Student: The target is the HTH-type transcriptional regulator MmpR5 from Mycobacteriales.

Target sequence: MSVNDGVDQMGAEPDIMEFVEQMGGYFESRSLTRLAGRLLGWLLVCDPERQSSEELATALAASSGGISTNARMLIQFGFIERLAVAGDRRTYFRLRPNAFAAGERERIRAMAELQDLADVGLRALGDAPPQRSRRLREMRDLLAYMENVVSDALGRYSQRTGEDD

Starting minibinder sequence: PSPLLRRLRAQLKEAKKQLKEVVKEFMEAAEEGDEDDEEVEEELRRLSDIIFFLFDIIFFLIIKIKVEENQ

The two are predicted to dock like this:
């Protein structure tokens, strides 16, 4: 190696890989696999945006089998998609367009479904004493509050990005 | 902690355990099954739906615990 004559070495790649490892830890803390989190994290920052299975295995120091099983999970979650490239037999993956906005929309639907279930429970309780319905009412009130906040935020986001529907 | 708070925390622990088990089932099915097999893909979709359901339960429990801790 030639003598370092005052040249600083800046490691952008180490910072990117630290983010990837933190995404792995996030998934692991949520009882998902660490590799699924690392895979999603890499697909969020990689260049080019689409990556072959072989490129992913190399980038993440993982087996091809590990990449395959974890990619299938992320596909089922709706975060990533499998691609075919003309003239190339390799399988490619990339982040789906609007994956995270769609995920927030699913969260809004889930909150609304739970509110509807709370209403079913409250109707089943009928004229029961108020203390018996308290837990369901508290759940419903919190979900309604949170659903309104998230819906309003997502609505404003969609208007800024030109997604009026 | 209150009896309600203790029960909610136990429910959260159980839901996280169930999530771990379903994720394991998903990975085993994905490892063993071919991508071309329609029955395998349907199994993976069902397991994914259960994972999403457990995420919703866990999210709700975390919120409920935080609300209860502030009372």
């Amino acid at each position: 190696m030639s003598v370092n004559d005052g040249v600083d070495q800046m490691g952008a790649e180490p910072d990117i890989m630290e983010f990837v490892e933190q995404m792995g830890g996030y998934f692991e803390s949520r009882s998902l696999t660490r590799l699924a989190g690392r895979l999603l994290g890499w697909l969020l920052v990689c260049d080019p945006e689409r990556q072959s299975s072989e490129e992913l295995a190399t980038a993440l120091a993982a087996s091809s089998g590990g990449i395959s099983t974890n990619a299938r999970m992320l596909i089922q979650f709706g975060f990533i998609e499998r691609l075919a490239v003309a003239g190339d037999r390799r399988t490619y993956f990339r982040l789906r367009p609007n994956a995270f906005a769609a995920g927030e929309r699913e969260r809004i639907r889930a909150m609304a479904e739970l509110q509807d279930l709370a209403d079913v429970g409250l109707r089943a309780l009928g004229d029961a004493p108020p203390q018996r319905s308290r837990r369901l009412r508290e759940m419903r009130d919190l979900l309604a509050y949170m659903e309104n906040v998230v819906s309003d935020a997502l609505g404003r986001y969609s208007q800024r990005t030109g997604e009026d529907d | 902690p209150s009896p309600l708070l203790r029960r909610l925390r136990a429910q959260l622990k159980e839901a996280k355990k169930q999530l771990k088990e379903v994720v394991k089932e998903f990975m085993e099915a994905a490892e063993e099954g071919d991508e071309d097999d329609e029955e395998v893909e349907e199994e993976l979709r069902r397991l994914s739906d259960i994972i999403f359901f457990l995420f919703d339960i866990i999210f709700f429990l975390i919120i409920k615990i935080k609300v209860e801790e502030n009372q």

Tutor: Every structure and every effect on binding described here comes from computation rather than experiment.

Student: The binder's F26, in helix 1, rests against the target's R72, M73 and Q76. Briefly, what does F26K do to binding?

Tutor: It greatly impairs predicted binding, and no reliable bound arrangement emerges. Lysine probably suits this spot poorly because it gives up a broad ring and brings positive charge near the target's R72. The starting design stays.

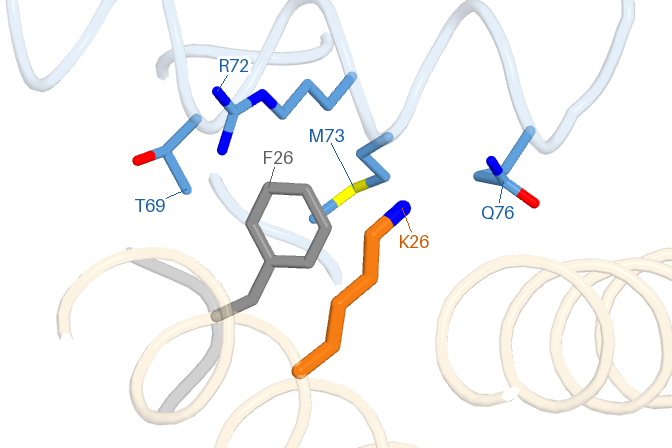
F26K, with the old side chain in gray, the new one in orange, and target residues T69, R72, M73 and Q76 in blue. Each close-up shows one of several predicted models, with close polar atoms joined by dashes; the text counts only contacts that most of the models share.

Student: K20, in binder helix 1, touches S31 in a target loop. Compared with the best design so far, does K20N improve binding?

Tutor: No, predicted binding declines sharply, and the binder's placement becomes uncertain. Asparagine is shorter than lysine and less suited to a helix, so it may lose the contact or unsettle the backbone.

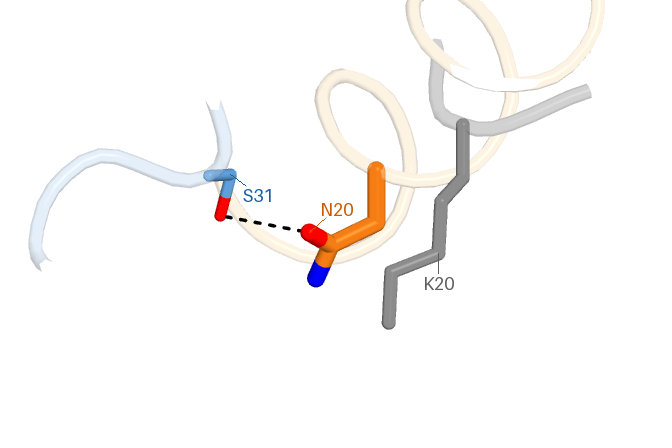
K20N beside the target's S31.

Student: In helix 1, L19 touches the target's S31, while A30 lies against target T69 and R72, its backbone hydrogen-bonding to that arginine. Would L19Y/A30K be a stronger or weaker candidate?

Tutor: Much weaker, the prediction suggests, with no dependable complex to inspect. Lysine could crowd the alanine's site and repel the target's R72, but the tyrosine may also contribute.

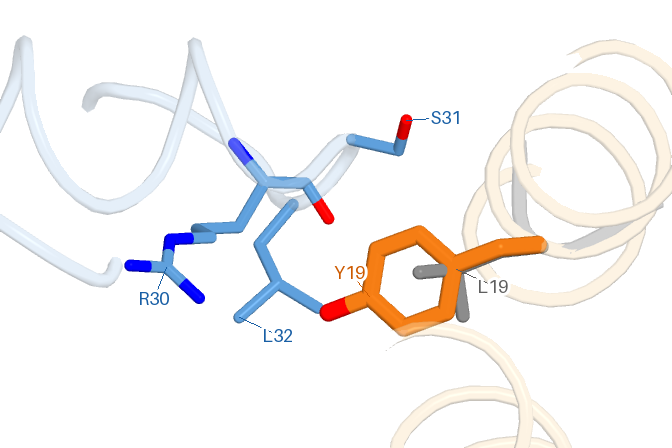
L19Y overlaid on the earlier design's pose, with target R30, S31 and L32.

Student: The binder's L44, in helix 2, leans on the target's Q76. In short, how does L44V affect binding?

Tutor: It severely impairs modelled binding, leaving the new contacts unclear. Valine is still hydrophobic, but its shorter reach and lower preference for helices may weaken the support here.

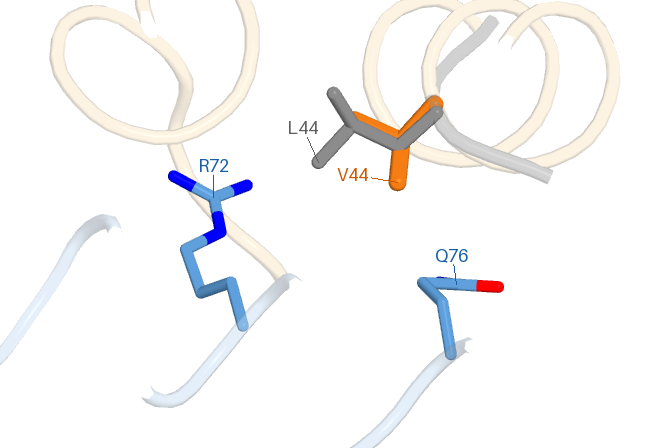
L44V superimposed on the earlier design's pose, with target R72 and Q76.

Student: K16, in helix 1, only grazes the target's S31, and A30 sits against target T69 and R72. Does K16Y/A30W bind better than the best design so far?

Tutor: No, computed binding falls steeply, and the binder has no trustworthy position. Tryptophan is plausibly too bulky for the alanine's space, although this variant cannot separate the two replacements.

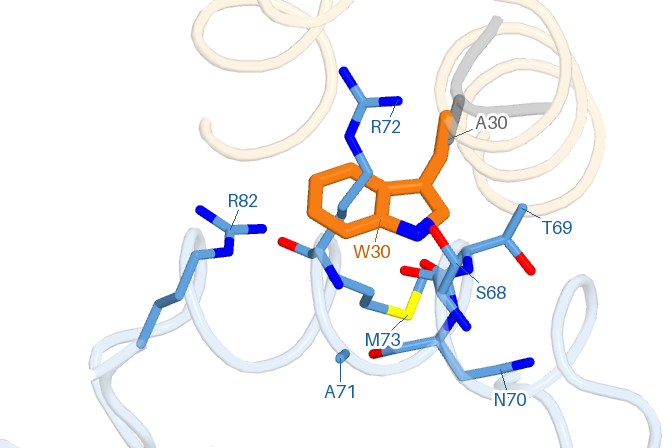
A30W overlaid on the earlier design's pose, with target S68, T69, N70, A71, R72, M73 and R82.

Student: F26 covers target R72, M73 and Q76, while E35, in the binder's loop, touches R72 and forms a salt bridge with target R82. Would F26E/E35D be stronger or weaker?

Tutor: Far weaker, as predicted binding goes, and its contacts cannot be assigned. A negative charge near the target's arginine may be no substitute for the ring, and the shorter aspartate might struggle to reach R82. The starting design is still the best so far.

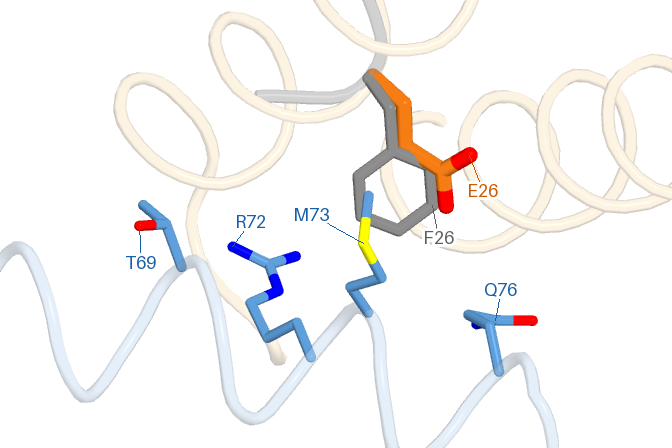
F26E placed on the earlier design's pose, with target T69, R72, M73 and Q76.

Student: F55, in helix 2, lies against L32 in the target's loop. Briefly, F55Q and binding?

Tutor: It improves predicted binding. The glutamine hydrogen-bonds to the target's R107, while binder E35 and R45 settle against target R82 and R109, respectively. A neutral polar side chain seems to suit a position within reach of an arginine. F55Q is carried forward.

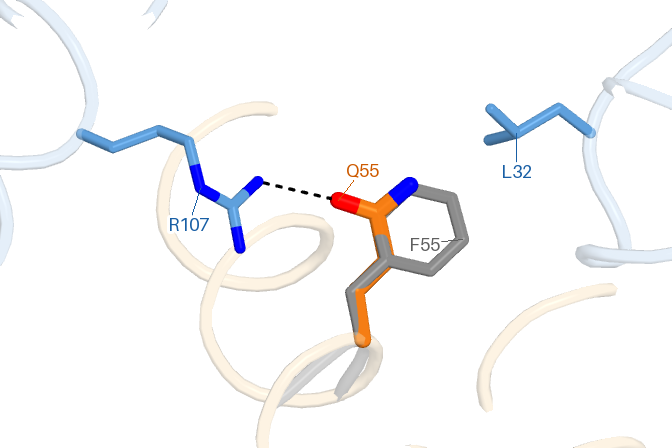
F55Q with target L32 and R107, the old binder overlaid on the new pose.

Student: A30 adjoins target T69 and R72, and R45, in helix 2, touches the target's R109 despite their like charges. Does A30Q/R45Q improve on the best design so far?

Tutor: No, expected binding declines greatly, with no convincing bound structure. Any relief of repulsion is apparently outweighed, perhaps by crowding at binder position 30 or by losing the arginine's contacts.

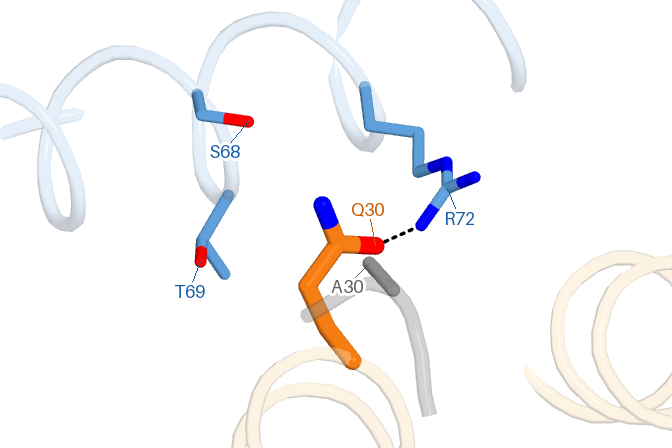
A30Q with target S68, T69 and R72.

Student: L19 touches the target's S31, and I51, in helix 2, meets the target's F77. Would L19F/I51V make a stronger or weaker candidate?

Tutor: Weaker, according to the prediction. F19 reaches target L32 as well as S31, V51 still meets F77, and binder E35 gains a hydrogen bond to target S68. However, the contacts that came with F55Q disappear, including the hydrogen bond to target R107. The pair may shift how the binder sits.

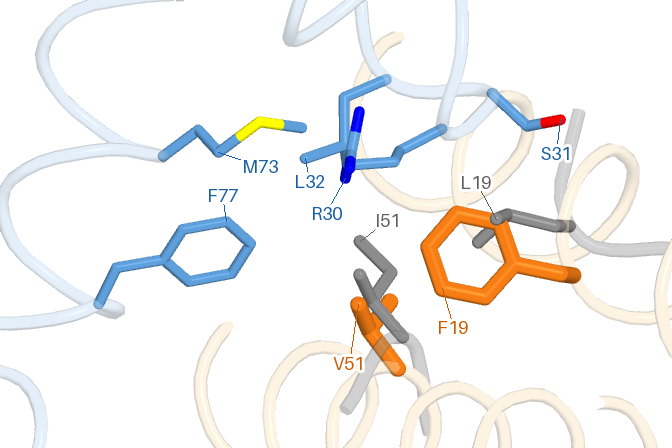
L19F/I51V with target R30, S31, L32, M73 and F77.

Student: The binder's E31, in helix 1, just brushes the target's T69. In brief, what does E31S do?

Tutor: It has essentially no effect on predicted binding. Serine is equally marginal against T69, and binder L44 picks up a contact with target R72. This side chain probably contributes little, and the replacement is not kept.

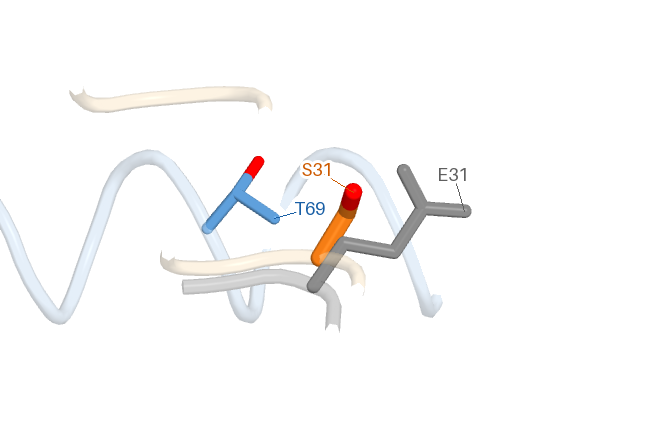
E31S beside the target's T69.

Student: K16 skims the target's S31, and V67, in helix 2, has no lasting contact with the target. Compared with the best design so far, does K16E/V67E improve binding?

Tutor: Yes, computed binding improves. E16 still only skims S31 and E67 finds no regular partner, though binder F53 gains a contact with target M139. The replaced residues' contacts do not explain the gain, and neither replacement can be credited alone. Both are carried forward alongside F55Q.

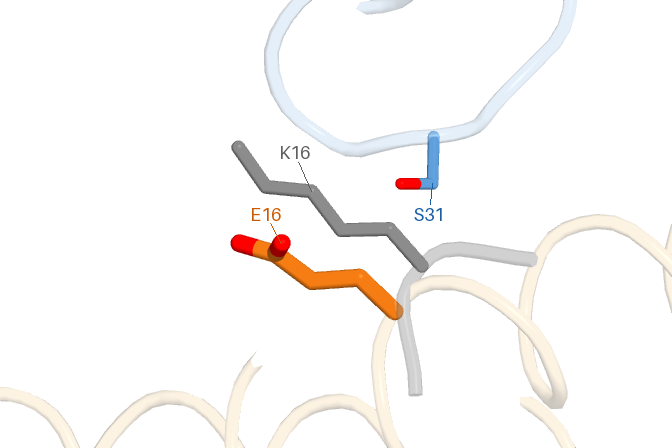
K16E beside the target's S31.

Student: D56, in helix 2, forms a salt bridge with the target's R107, while Q71, at the binder's tip, makes no consistent contact. Would D56N/Q71R be stronger or weaker?

Tutor: Weaker, in the modelled complex. N56 only brushes target M111 and M146. Binder S48 gains a contact with target F77, while binder F52 loses one with target A110. Losing the salt bridge is the likely cause, though Q71R comes with it.

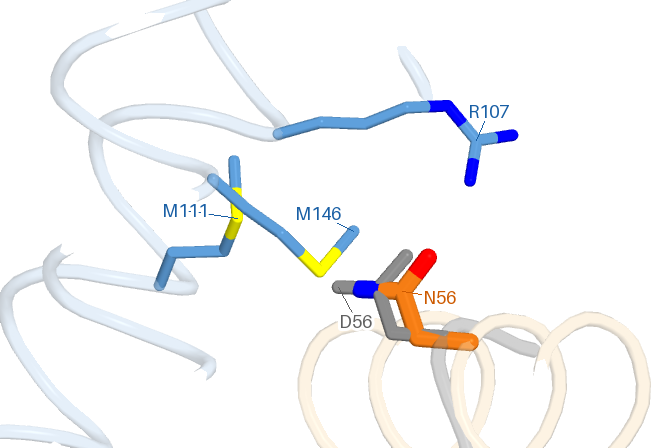
D56N with target R107, M111 and M146.

Student: Take that same D56, paired with the target's R107. Briefly, D56M alone and binding?

Tutor: It impairs predicted binding. Methionine makes only glancing contact with target M111, L143 and M146. Nearby, binder F52 trades target F77 and E106 for M111, and target A110 meets binder F53 instead of D49. Since both neutral replacements accompany a decline, the aspartate's charge probably matters.

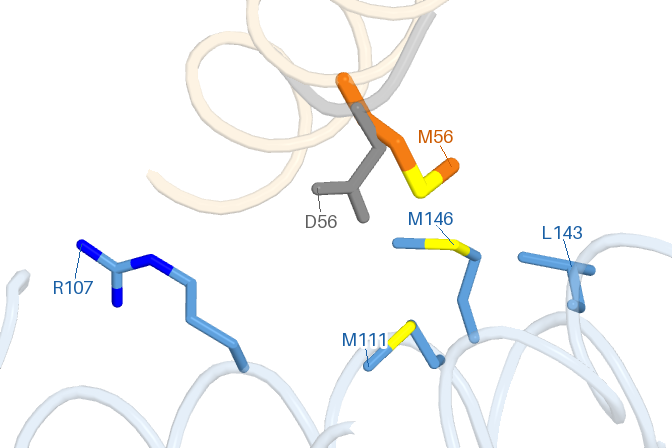
D56M with target R107, M111, L143 and M146.

Student: G33, in the binder's loop, hydrogen-bonds through its backbone to the target's R72. Does G33E bind better than the best design so far?

Tutor: No, predicted binding is on a par. E33 has no persistent contact, but the backbone of binder E32 takes over the bond. Binder E35 stops resting on R72, and binder F53 leaves target M139 and L143. The loop seems able to adjust, with no net benefit, so glycine stays.

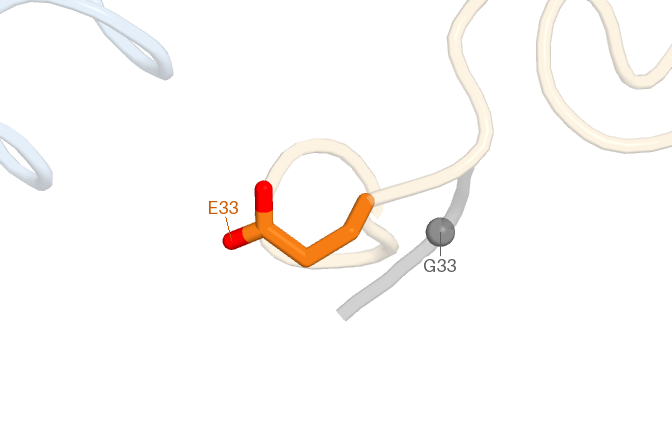
G33E with the old binder overlaid on the new pose and no target residue close enough to draw.

Student: In helix 2, I51 touches the target's F77, and Q55 hydrogen-bonds to the target's R107. Would I51Y/Q55E be a stronger or weaker candidate?

Tutor: Weaker, the computation suggests. Y51 touches target L32 and F77 and hydrogen-bonds to the backbone of target R30, while E55 leaves R107 for a salt bridge with R30. Binder S48 also gains F77. Yet in helix 1, K20, M27 and A30 lose target S31, N70 and T69, respectively. The new interactions may come at the expense of that helix's fit.

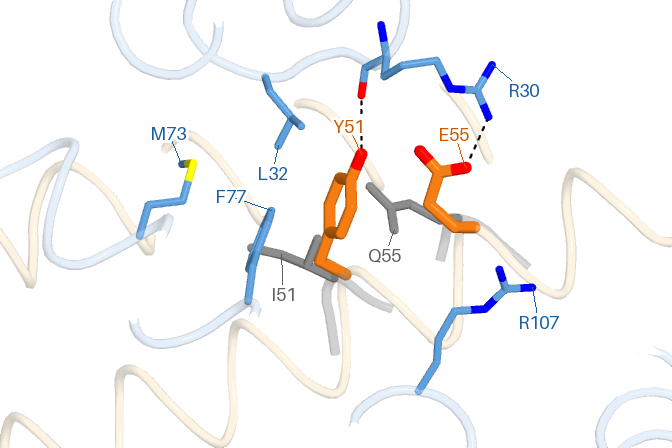
I51Y/Q55E with target R30, L32, M73, F77 and R107.

Student: Also in helix 2, S48 lies against the target's Q76, and K66 has no regular target partner. In short, what does S48A/K66R do?

Tutor: It leaves expected binding about the same. A48 touches target F77 instead, R66 remains unengaged, and binder F53 loses target M139. The serine's hydroxyl appears dispensable, but neither replacement is kept.

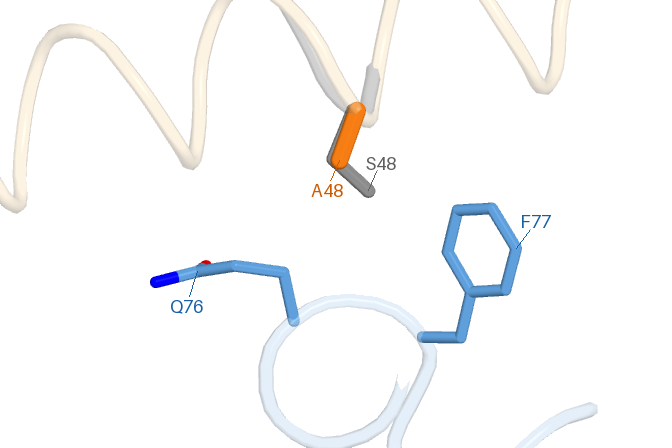
S48A with target Q76 and F77.

Student: K20 meets the target's S31, and F26 spans target R72, M73 and Q76. Does K20H/F26L improve binding over the best design so far?

Tutor: No, predicted binding drops sharply. H20 hardly reaches S31, and L26 keeps only M73, although binder S48 gains target F77. Leucine seems unable to cover the surface the ring does, but the histidine may share responsibility.

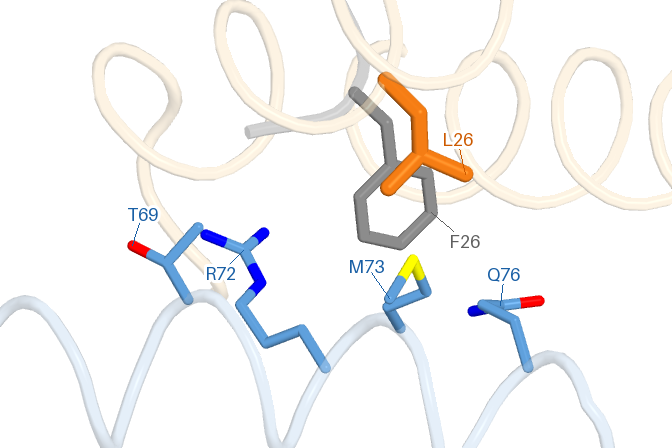
F26L with target T69, R72, M73 and Q76.

Student: E16 lightly touches the target's S31, with F26 again on target R72, M73 and Q76. Would E16F/F26S be stronger or weaker?

Tutor: Much weaker by prediction, and the binder cannot be placed reliably. Serine probably leaves the ring's space empty. That fits the other variants at position 26, though an effect of E16F cannot be excluded.

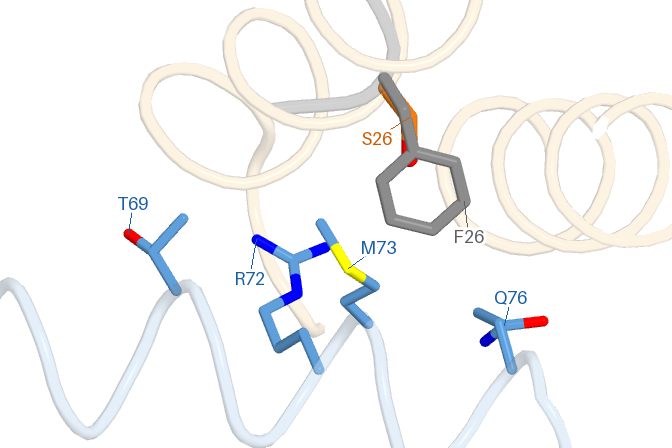
F26S with target T69, R72, M73 and Q76.

Student: Which design is best overall?

Tutor: The one carrying K16E/F55Q/V67E. It is predicted to bind far better than the starting design, and its interface is modelled with confidence.

Final sequence: PSPLLRRLRAQLKEAEKQLKEVVKEFMEAAEEGDEDDEEVEEELRRLSDIIFFLQDIIFFLIIKIKEEENQ

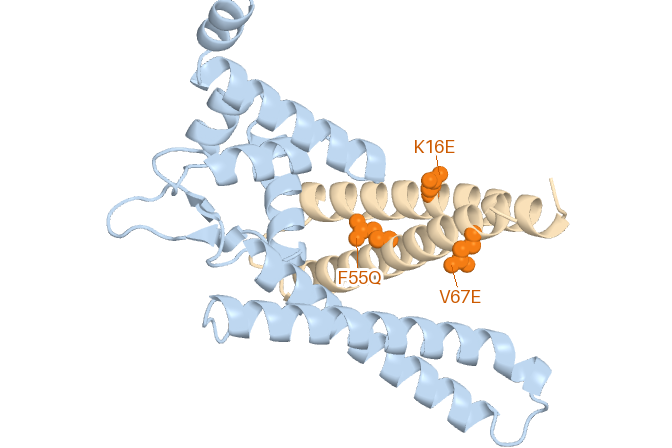
The final complex, with the target in pale blue, the binder in pale orange and the side chains of K16E/F55Q/V67E as orange spheres.

Student: What does this target want from a binder?

Tutor: In helix 1, the predictions favor phenylalanine at 26, spread across target R72, M73 and Q76, with hydrophobic V23 and M27 alongside. They favor keeping lysine at 20 against target S31, and probably a small alanine at 30, although larger residues there appear only in paired replacements. Acidic binder residues E35 and E41 pair with target R82 and R72, respectively.

In helix 2, they favor leucine at 44 against target Q76, and glutamine at 55 with aspartate at 56 to engage target R107. Binder I51 and F52 cover target F77, while F53, F59 and F60 meet the target's leucines and methionines, though no variant probes those four phenylalanines. Glutamates at 16 and 67 are favored as a pair, for unclear reasons, and binder positions 31, 33, 48 and 66 tolerate the replacements tried.

The predictions argue against removing the ring at 26, shortening 20 or 44, enlarging 30 or neutralizing 56. They also suggest judging any new contact by what it costs elsewhere in the interface.